# Substitutions in a minibinder designed against ribosomal protein mL53

The target was mL53, a protein of the large mitochondrial ribosomal subunit, from Aspidochirotida. The site spanned a helical face, neighboring strands and a loop bearing a tryptophan. The binder had 73 residues and three helices. All structures and binding outcomes described here were computed, not measured.

Target sequence: MAKRAFEQVSLQFVKQIRLQFCPWEKSAKETRSFFSIIATNKVRETNPNCKFKTEVKHDGSTPQVLIEFDDGKKLLFKSEHLMCKEMVQKFTAIQQQKVAGAVNGGP

Starting binder sequence: NPPGYSMHEFLMLADVNNDRFFREAERAGSPEDKREARQRFVRRAERLLERVVNPKVKEELRDFVRQLREAAQ

The predicted pose of the binder on its target:
């Protein structure tokens, strides 16, 4: 039940998502799962201009996800200690606030 | 728009199917076993990349897979 709620993920107002991780390390698992949820064709269709950039490391560095919105605001996940669903929920909350602001936030 | 192989499906297949494999290779500790495991993952990813239809997604995944290959040396 819970995972299906993320089918409504939207990239509206998202300029770029950058993911950095060491792919051969266990610590990257939740970061890879987050990537696979937000980068589906269905989700990409919500904003075809959003760019996905991956940086593959193998120097033992901890994983991170950097999300840049169209307004210049940035959201950084230090994803080593985060569950994928926590990241999706936080990202979605922020993204939805920007949608709400666009509807109600006229000058 | 015909259903193409999505990035989600590509990453899930390449990652989930190989998660146990990576853990076993890392536990083994042999540099050769680790390299072989990583190279097998990369070959699978390269085969799945060929099935990606969306050209923007394909280019992004091509760059990701290239980096994986370099890291698998």
């Amino acid at each position: 039940m819970a995972k299906r709620a993320f089918e409504q993920v939207s990239l509206q107002f998202v300029k770029q998502i950058r993911l950095q991780f060491c792919p051969w390390e266990k610590s990257a698992k939740e970061t890879r799962s987050f990537f696979s949820i937000i980068a589906t064709n269905k989700v990409r269709e919500t904003n075809p201009n959003c760019k996905f950039k991956t940086e593959v490391k193998h120097d033992g560095s901890t994983p991170q996800v950097l999300i840049e919105f169209d307004d210049g605001k940035k959201l950084l996940f230090k994803s080593e200690h985060l569950m994928c669903k926590e990241m999706v929920q936080k990202f979605t909350a922020i993204q939805q606030q920007k949608v709400a602001g666009a509807v109600n936030g006229g000058p | 728009n015909p259903p193409g192989y999505s990035m989600h499906e590509f990453l899930m297949l390449a990652d989930v199917n190989n998660d146990r494999f990576f853990r076993e290779a890392e536990r083994a500790g042999s540099p050769e076993d680790k390299r072989e495991a990583r190279q097998r993952f990369v070959r699978r990813a390269e085969r799945l990349l060929e099935r990606v239809v969306n050209p923007k997604v394909k280019e992004e995944l091509r760059d990701f897979v290239r980096q994986l290959r370099e890291a698998a040396q």

Each round introduced substitutions into the incumbent, the best binder up to that point, and was judged against it.

## Round 1: Q67L

Binder Gln67, in helix 3, hydrogen-bonded to the backbone of target Thr54 and Val56 and lay against Glu55 and Val56. Q67L was predicted to be damaging. The variant could not be placed reliably, probably because leucine's side chain cannot hydrogen-bond to that strand.

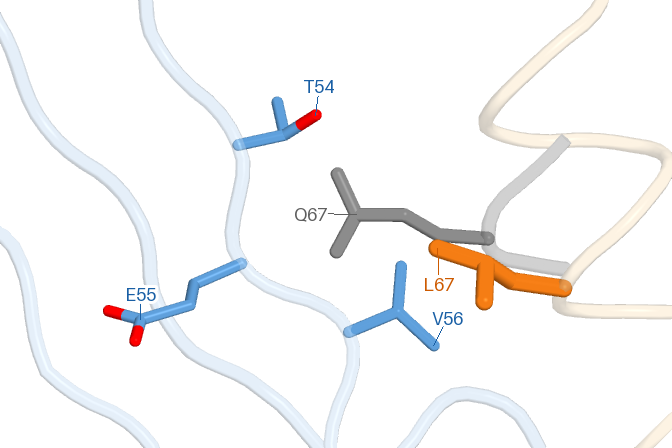
Q67L beside target Thr54, Glu55 and Val56, with the old side chain gray, the new one orange and target residues blue. Each close-up shows one of several predicted models, with close polar atoms joined by dashes; the description keeps to bonds found in a majority of the models.

## Round 2: Q67E

Q67E replaced the same strand-bound glutamine with an acid of similar shape. Predicted binding was weaker, and the binding mode was uncertain. Glutamate lacks the amide's hydrogen-bond donor, suggesting that shape alone was insufficient here.

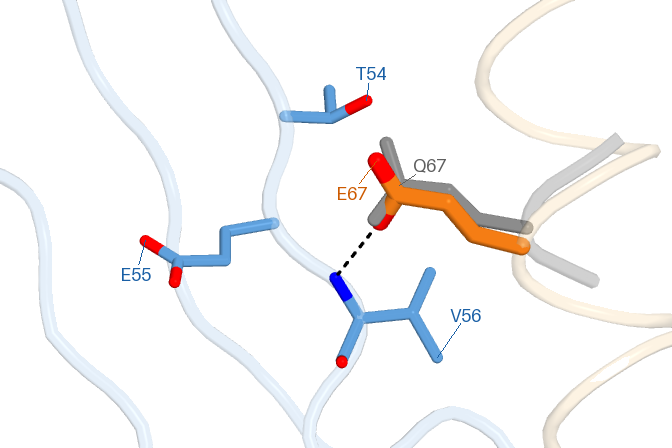
Q67E with target Thr54, Glu55 and Val56.

## Round 3: R38K/L68Y

Binder Arg38, in helix 2, touched target Trp24, while Leu68, in helix 3, touched target Pro23, Trp24 and Val56. With R38K/L68Y the modelled interface improved, and the variant became the incumbent.

Lys38 kept the Trp24 contact and added a salt bridge to target Asp59. Tyr68 met target Phe21, Pro23 and Val56, a nonpolar patch suited to a ring. Elsewhere, binder Asp15 paired with target Lys29, and binder Asn18 reached target Pro23 and Arg32. Binder Lys56 left the like-charged target Arg44 but lost its backbone hydrogen bonds to target Pro48 and Cys50. Any of these changes may have contributed, and neither substitution could be credited alone.

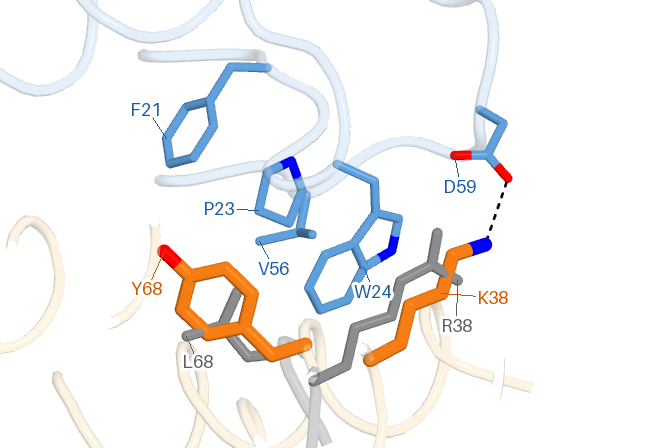
R38K/L68Y with target Phe21, Pro23, Trp24, Val56 and Asp59.

## Round 4: K56R

Binder Lys56, in helix 3, now had no persistent contact with the target. The charge-preserving K56R was computed to be unfavorable. Arginine made no lasting contact either, so the contacts left the result unexplained.

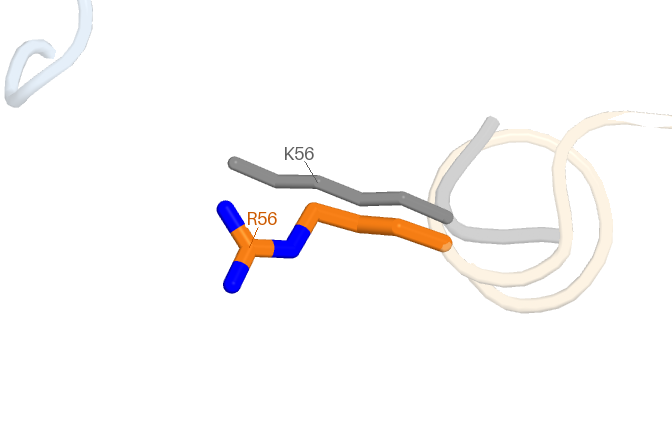
K56R, with no target residue near enough to draw.

## Round 5: M7F

Binder Met7, in helix 1, rested against target Ala39. The predicted effect of M7F was negative. Phenylalanine reached target Phe35 as well as Ala39, but the salt bridge from binder Asp15 to target Lys29 disappeared. The rigid ring may have disturbed the seating of helix 1.

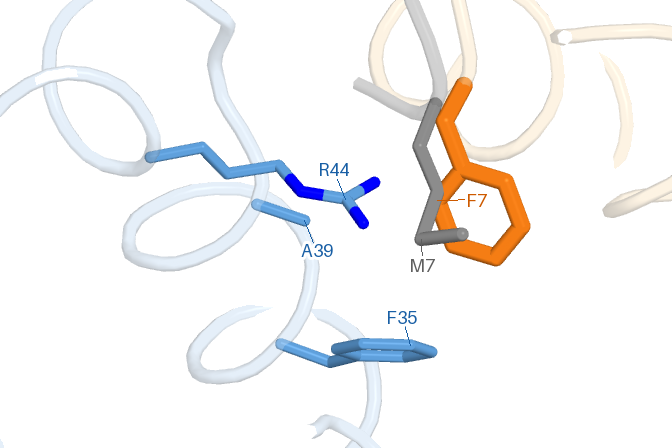
M7F with target Phe35, Ala39 and Arg44.

## Round 6: F64L

Binder Phe64, in helix 3, contacted target Phe21, Phe35, Thr54 and Val56. F64L was predicted to be advantageous and was carried forward. Leucine touched only Thr54, so added contact could not account for the gain. A smaller hydrophobic residue may have eased crowding beside binder Tyr68, which also reached target Phe21 and Val56.

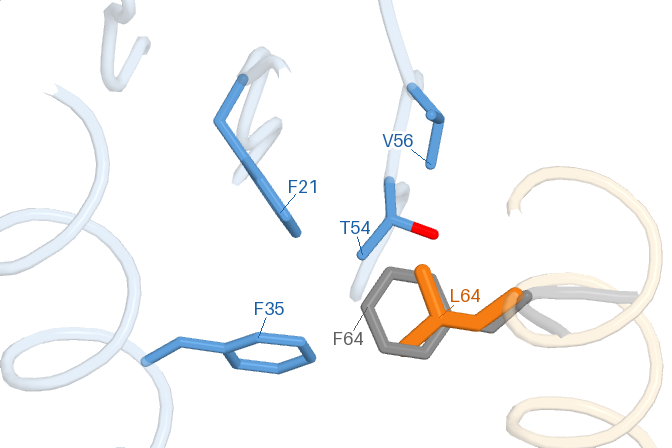
F64L with target Phe21, Phe35, Thr54 and Val56.

## Round 7: E26K/L61T

Binder Glu26, in helix 1, formed a salt bridge with target Lys26, whereas Leu61, in helix 3, had no regular partner on the target. The modelled interface deteriorated with E26K/L61T. Neither new residue engaged the target, and binder Met7 lost contact with target Arg44. Charge reversal was a plausible cause, although threonine could also have weakened helix 3.

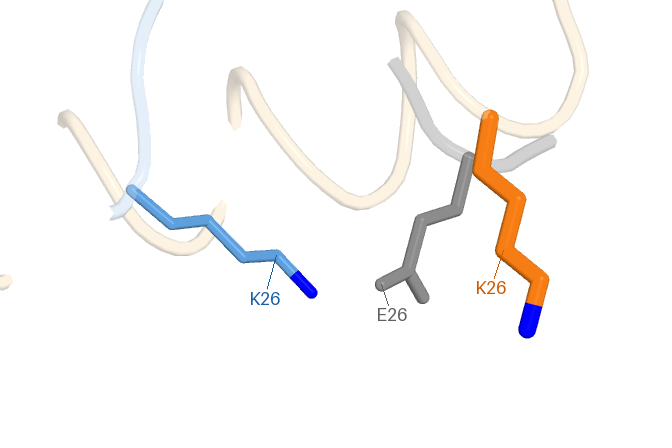
E26K with target Lys26.

## Round 8: N18L

Binder Asn18, in helix 1, hydrogen-bonded to the backbone of target Pro23 and touched Arg32. Predicted binding was stronger with N18L, which joined the incumbent. Leucine lay against target Pro23, Trp24 and Arg32. Covering the two rings and the arginine's aliphatic stem apparently outweighed the lost hydrogen bond.

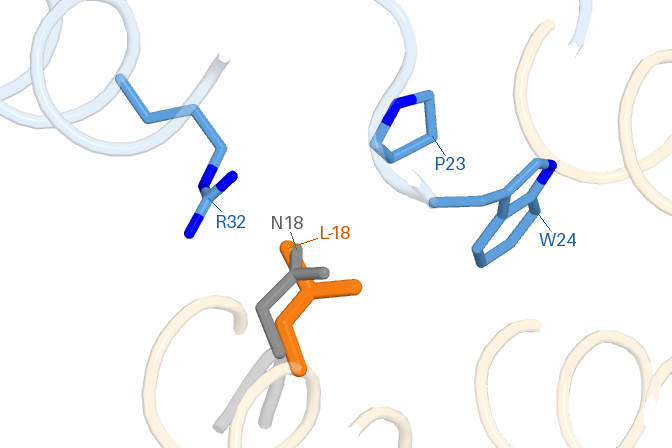
N18L with target Pro23, Trp24 and Arg32.

## Round 9: A72Y

Binder Ala72, near the end of helix 3, sat against target Trp24. A72Y was computed to be strongly unfavorable. Tyrosine still touched Trp24, but binder Ala71 lost its backbone hydrogen bond to that residue, and binder Lys38 lost its salt bridge to target Asp59. The ring was probably too bulky for this close approach.

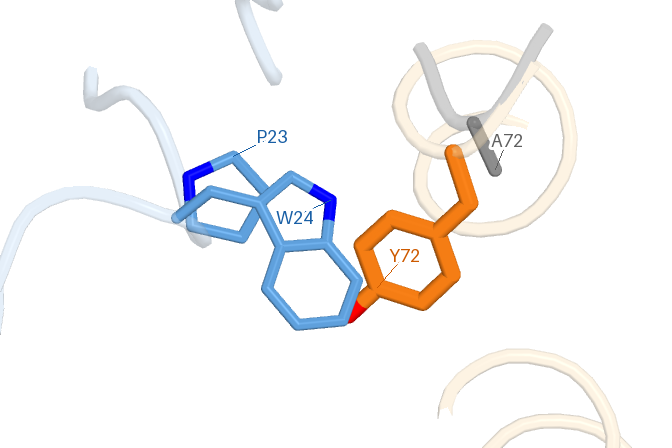
A72Y with target Pro23 and Trp24.

## Round 10: M12F/A72R

M12F/A72R altered binder Met12, which grazed target Ser36 from helix 1, and Ala72, next to target Trp24. The pair was predicted to be severely damaging, and no dependable arrangement of the complex emerged. Crowding at position 72 would agree with round 9, though Phe12 may have shared the blame.

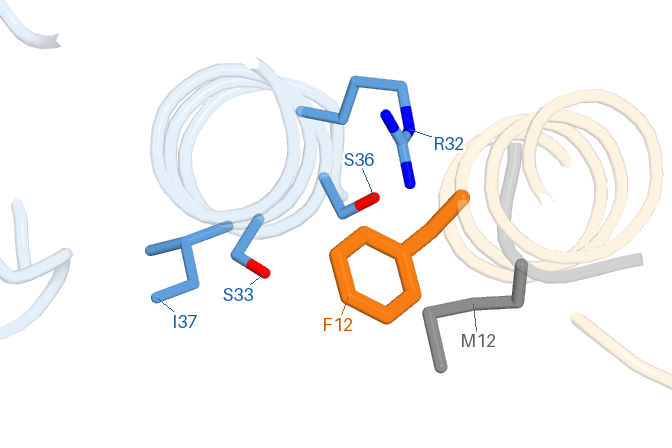
M12F, laid onto the earlier design's pose, with target Arg32, Ser33, Ser36 and Ile37.

## Round 11: R47K/K56R

Neither binder Arg47, in helix 2, nor Lys56 consistently touched the target. R47K/K56R was predicted to be tolerated, but without a gain it was not retained. Lys47 stayed out of the interface. Arg56 hydrogen-bonded to the backbone of target Pro48 while approaching the positive Arg44, effects that may have cancelled. Binder Met7 also lost contact with target Arg44.

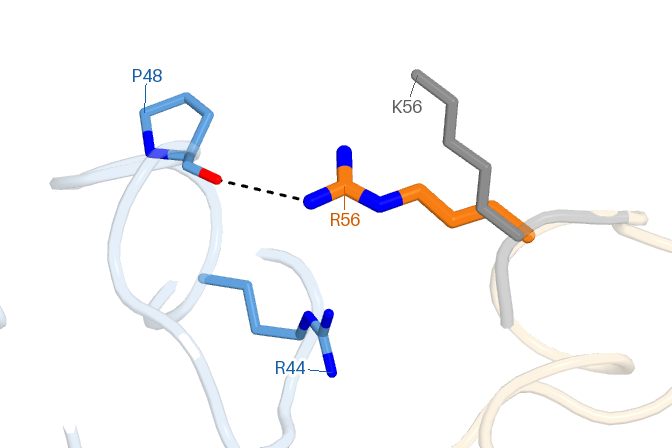
K56R with target Arg44 and Pro48.

## Round 12: K56R/V57A

K56R/V57A changed adjacent helix 3 residues, both lacking stable target contacts. Predicted binding was essentially unchanged, and the incumbent stood. Ala57 remained unengaged, while Arg56 touched target Pro48 and hydrogen-bonded to the backbone of Pro48 and Cys50. Repulsion from target Arg44 may have offset these bonds. In none of its three settings had K56R brought a predicted gain.

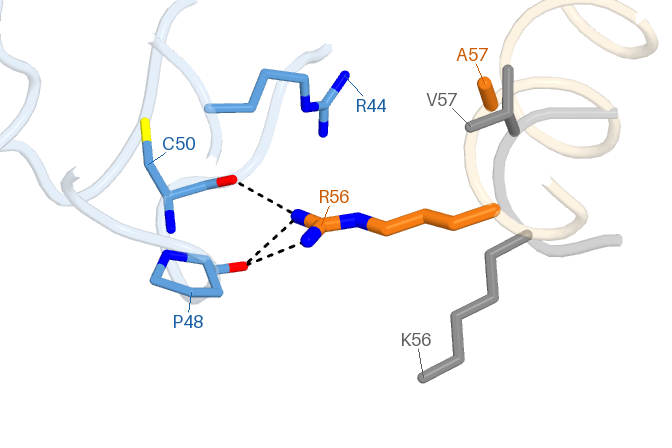
K56R/V57A with target Arg44, Pro48 and Cys50.

## Round 13: F41E/E60Y

Binder Phe41, in helix 2, leaned on target Trp24, and Glu60, in helix 3, formed a salt bridge with target Arg44. The predicted effect of F41E/E60Y was strongly negative. The binder's position became uncertain. Putting a charge beside the tryptophan and removing the arginine's acidic partner were both plausible causes, but could not be separated.

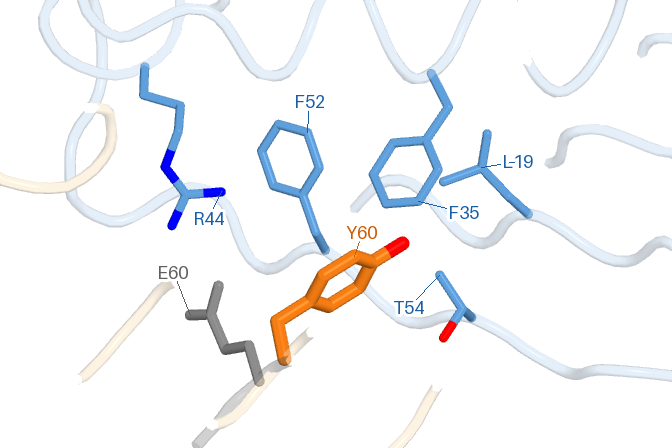
E60Y, laid onto the earlier design's pose, with target Leu19, Phe35, Arg44, Phe52 and Thr54.

## Round 14: Y5L

Binder Tyr5, in the loop before helix 1, made no sustained target contact. Y5L was computed to be neutral and was not adopted. Leucine likewise stayed clear of the target, consistent with a position outside the interface.

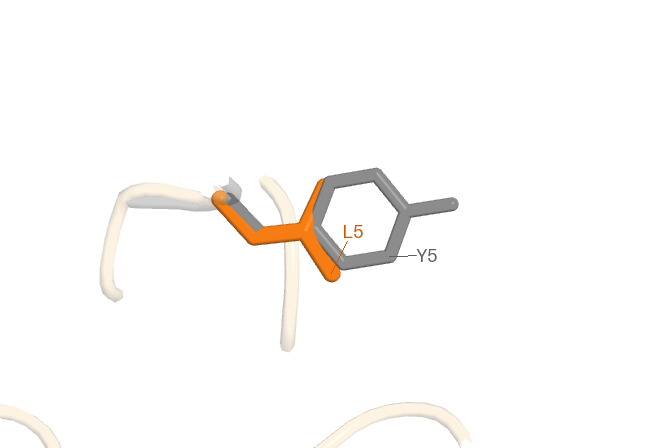
Y5L, with no target residue close enough to show.

## Round 15: V42T/Q67A

Binder Val42, in helix 2, lightly brushed target Trp24, and Gln67 still bonded to the backbone of target Thr54 and Val56. Predicted binding was much weaker with V42T/Q67A, and the variant had no well-defined placement. Loss of the glutamine amide was the likelier cause, given rounds 1 and 2, although V42T was not tested alone.

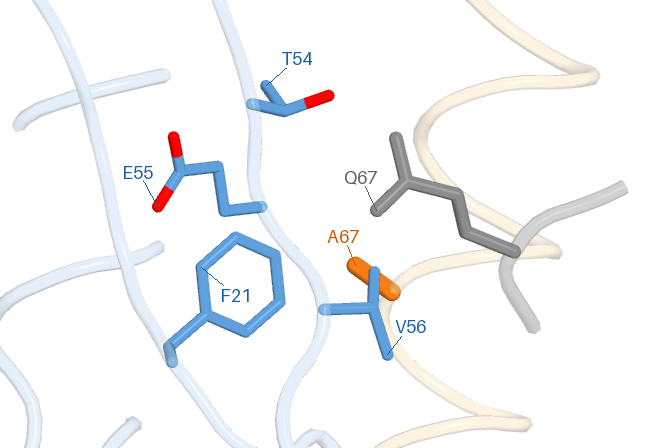
Q67A, laid onto the earlier design's pose, with target Phe21, Thr54, Glu55 and Val56.

## Round 16: F21M

Binder Phe21, in helix 1, lay against target Trp24. With F21M the modelled interface deteriorated sharply. Methionine did not hold that contact, and the binder shifted, separating its Met7, His8 and Lys38 from target Arg44, Ser36 and Asp59, respectively. A flexible chain apparently could not replace the ring in seating the tryptophan.

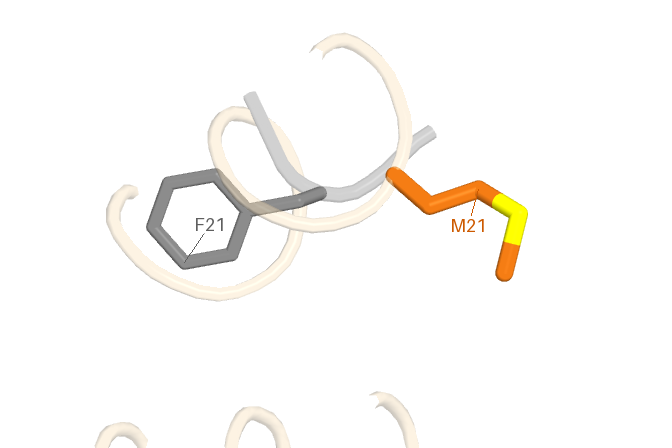
F21M, with the old binder laid onto the new pose and no target residue near enough to draw.

## Round 17: F22R/K38P

Binder Phe22, in helix 1, covered target Trp24, Glu25 and Lys26, while Lys38 touched target Trp24 and paired with Asp59. F22R/K38P was predicted to be highly damaging.

Both new residues still met Trp24, but Arg22 brought positive charge close to target Lys26, and Pro38 could not form the salt bridge. Binder Ala71 and Ala72 lost their hold on Trp24, although binder Asp19 gained a salt bridge to target Arg32. Repulsion, the lost ion pair and distortion of helix 2 by proline could each have contributed.

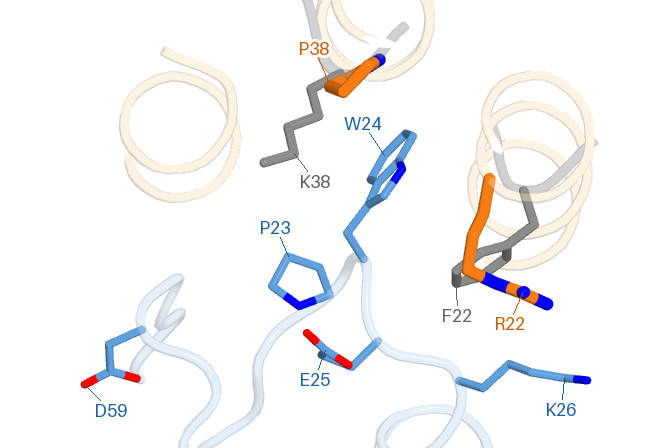
F22R/K38P with target Pro23, Trp24, Glu25, Lys26 and Asp59.

## Round 18: F41L

F41L exchanged the helix 2 ring beside target Trp24 for a smaller hydrophobic side chain. It was computed to be markedly unfavorable. Leucine made no lasting target contact, and the binder moved, losing the links from its Met7 to target Arg44 and its Lys38 to target Asp59. Hydrophobicity alone seemed insufficient without the ring's size and shape.

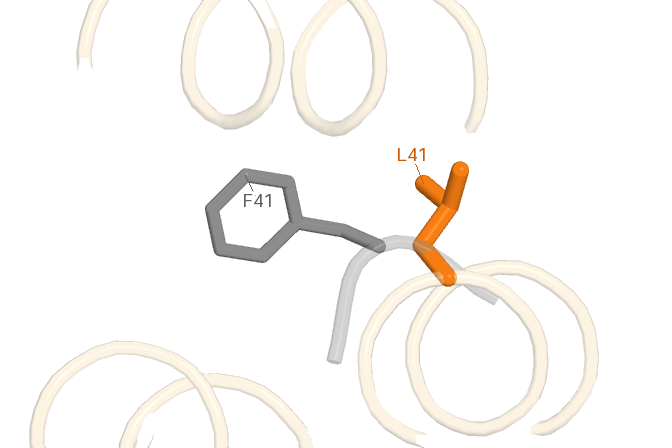
F41L, with the old binder laid onto the new pose and no target residue within drawing range.

## What the target wants from a binder

The best design was the round 8 incumbent, carrying N18L/R38K/F64L/L68Y. Its predicted binding was much stronger than that of the starting design, and its interface was modelled with confidence.

Final binder sequence: NPPGYSMHEFLMLADVNLDRFFREAERAGSPEDKREAKQRFVRRAERLLERVVNPKVKEELRDLVRQYREAAQ

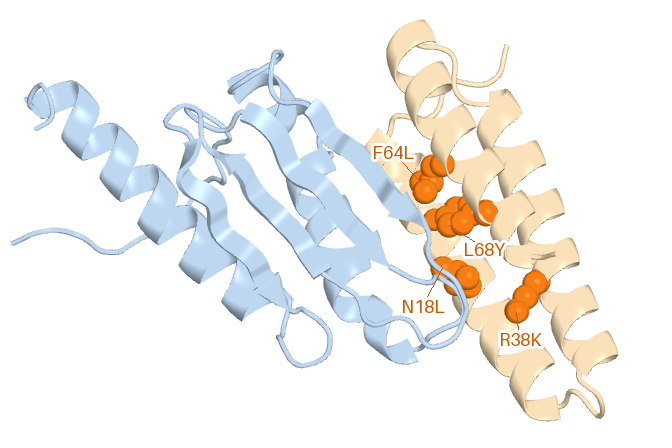
The final complex, with the target pale blue, the binder pale orange and side chains differing from the start as orange spheres.

Above all, the predictions favored enclosing target Trp24 with all three helices. This called for aromatic rings at binder positions 21 and 41, leucine at 18 and a small residue at 72, with Phe22 and the backbone of Ala71 completing the enclosure. Along the target's Thr54–Val56 strand, they favored glutamine at binder position 67 for backbone hydrogen bonds and leucine over phenylalanine at 64.

Binder Tyr68, on the nonpolar patch, and Lys38, opposite target Asp59, were supported as a pair. Binder Asp15 and Glu60 matched target Arg32 and Arg44, while binder Met7, His8 and Leu11 lined the target's helical face, though of these only Met7 was varied alone.

The predictions argued against replacing Gln67, removing the rings around target Trp24, or placing bulky aromatics at binder positions 7 and 72. Less conclusively, because the evidence came from paired substitutions, they also disfavored positive charge near target Lys26 and proline in helix 2.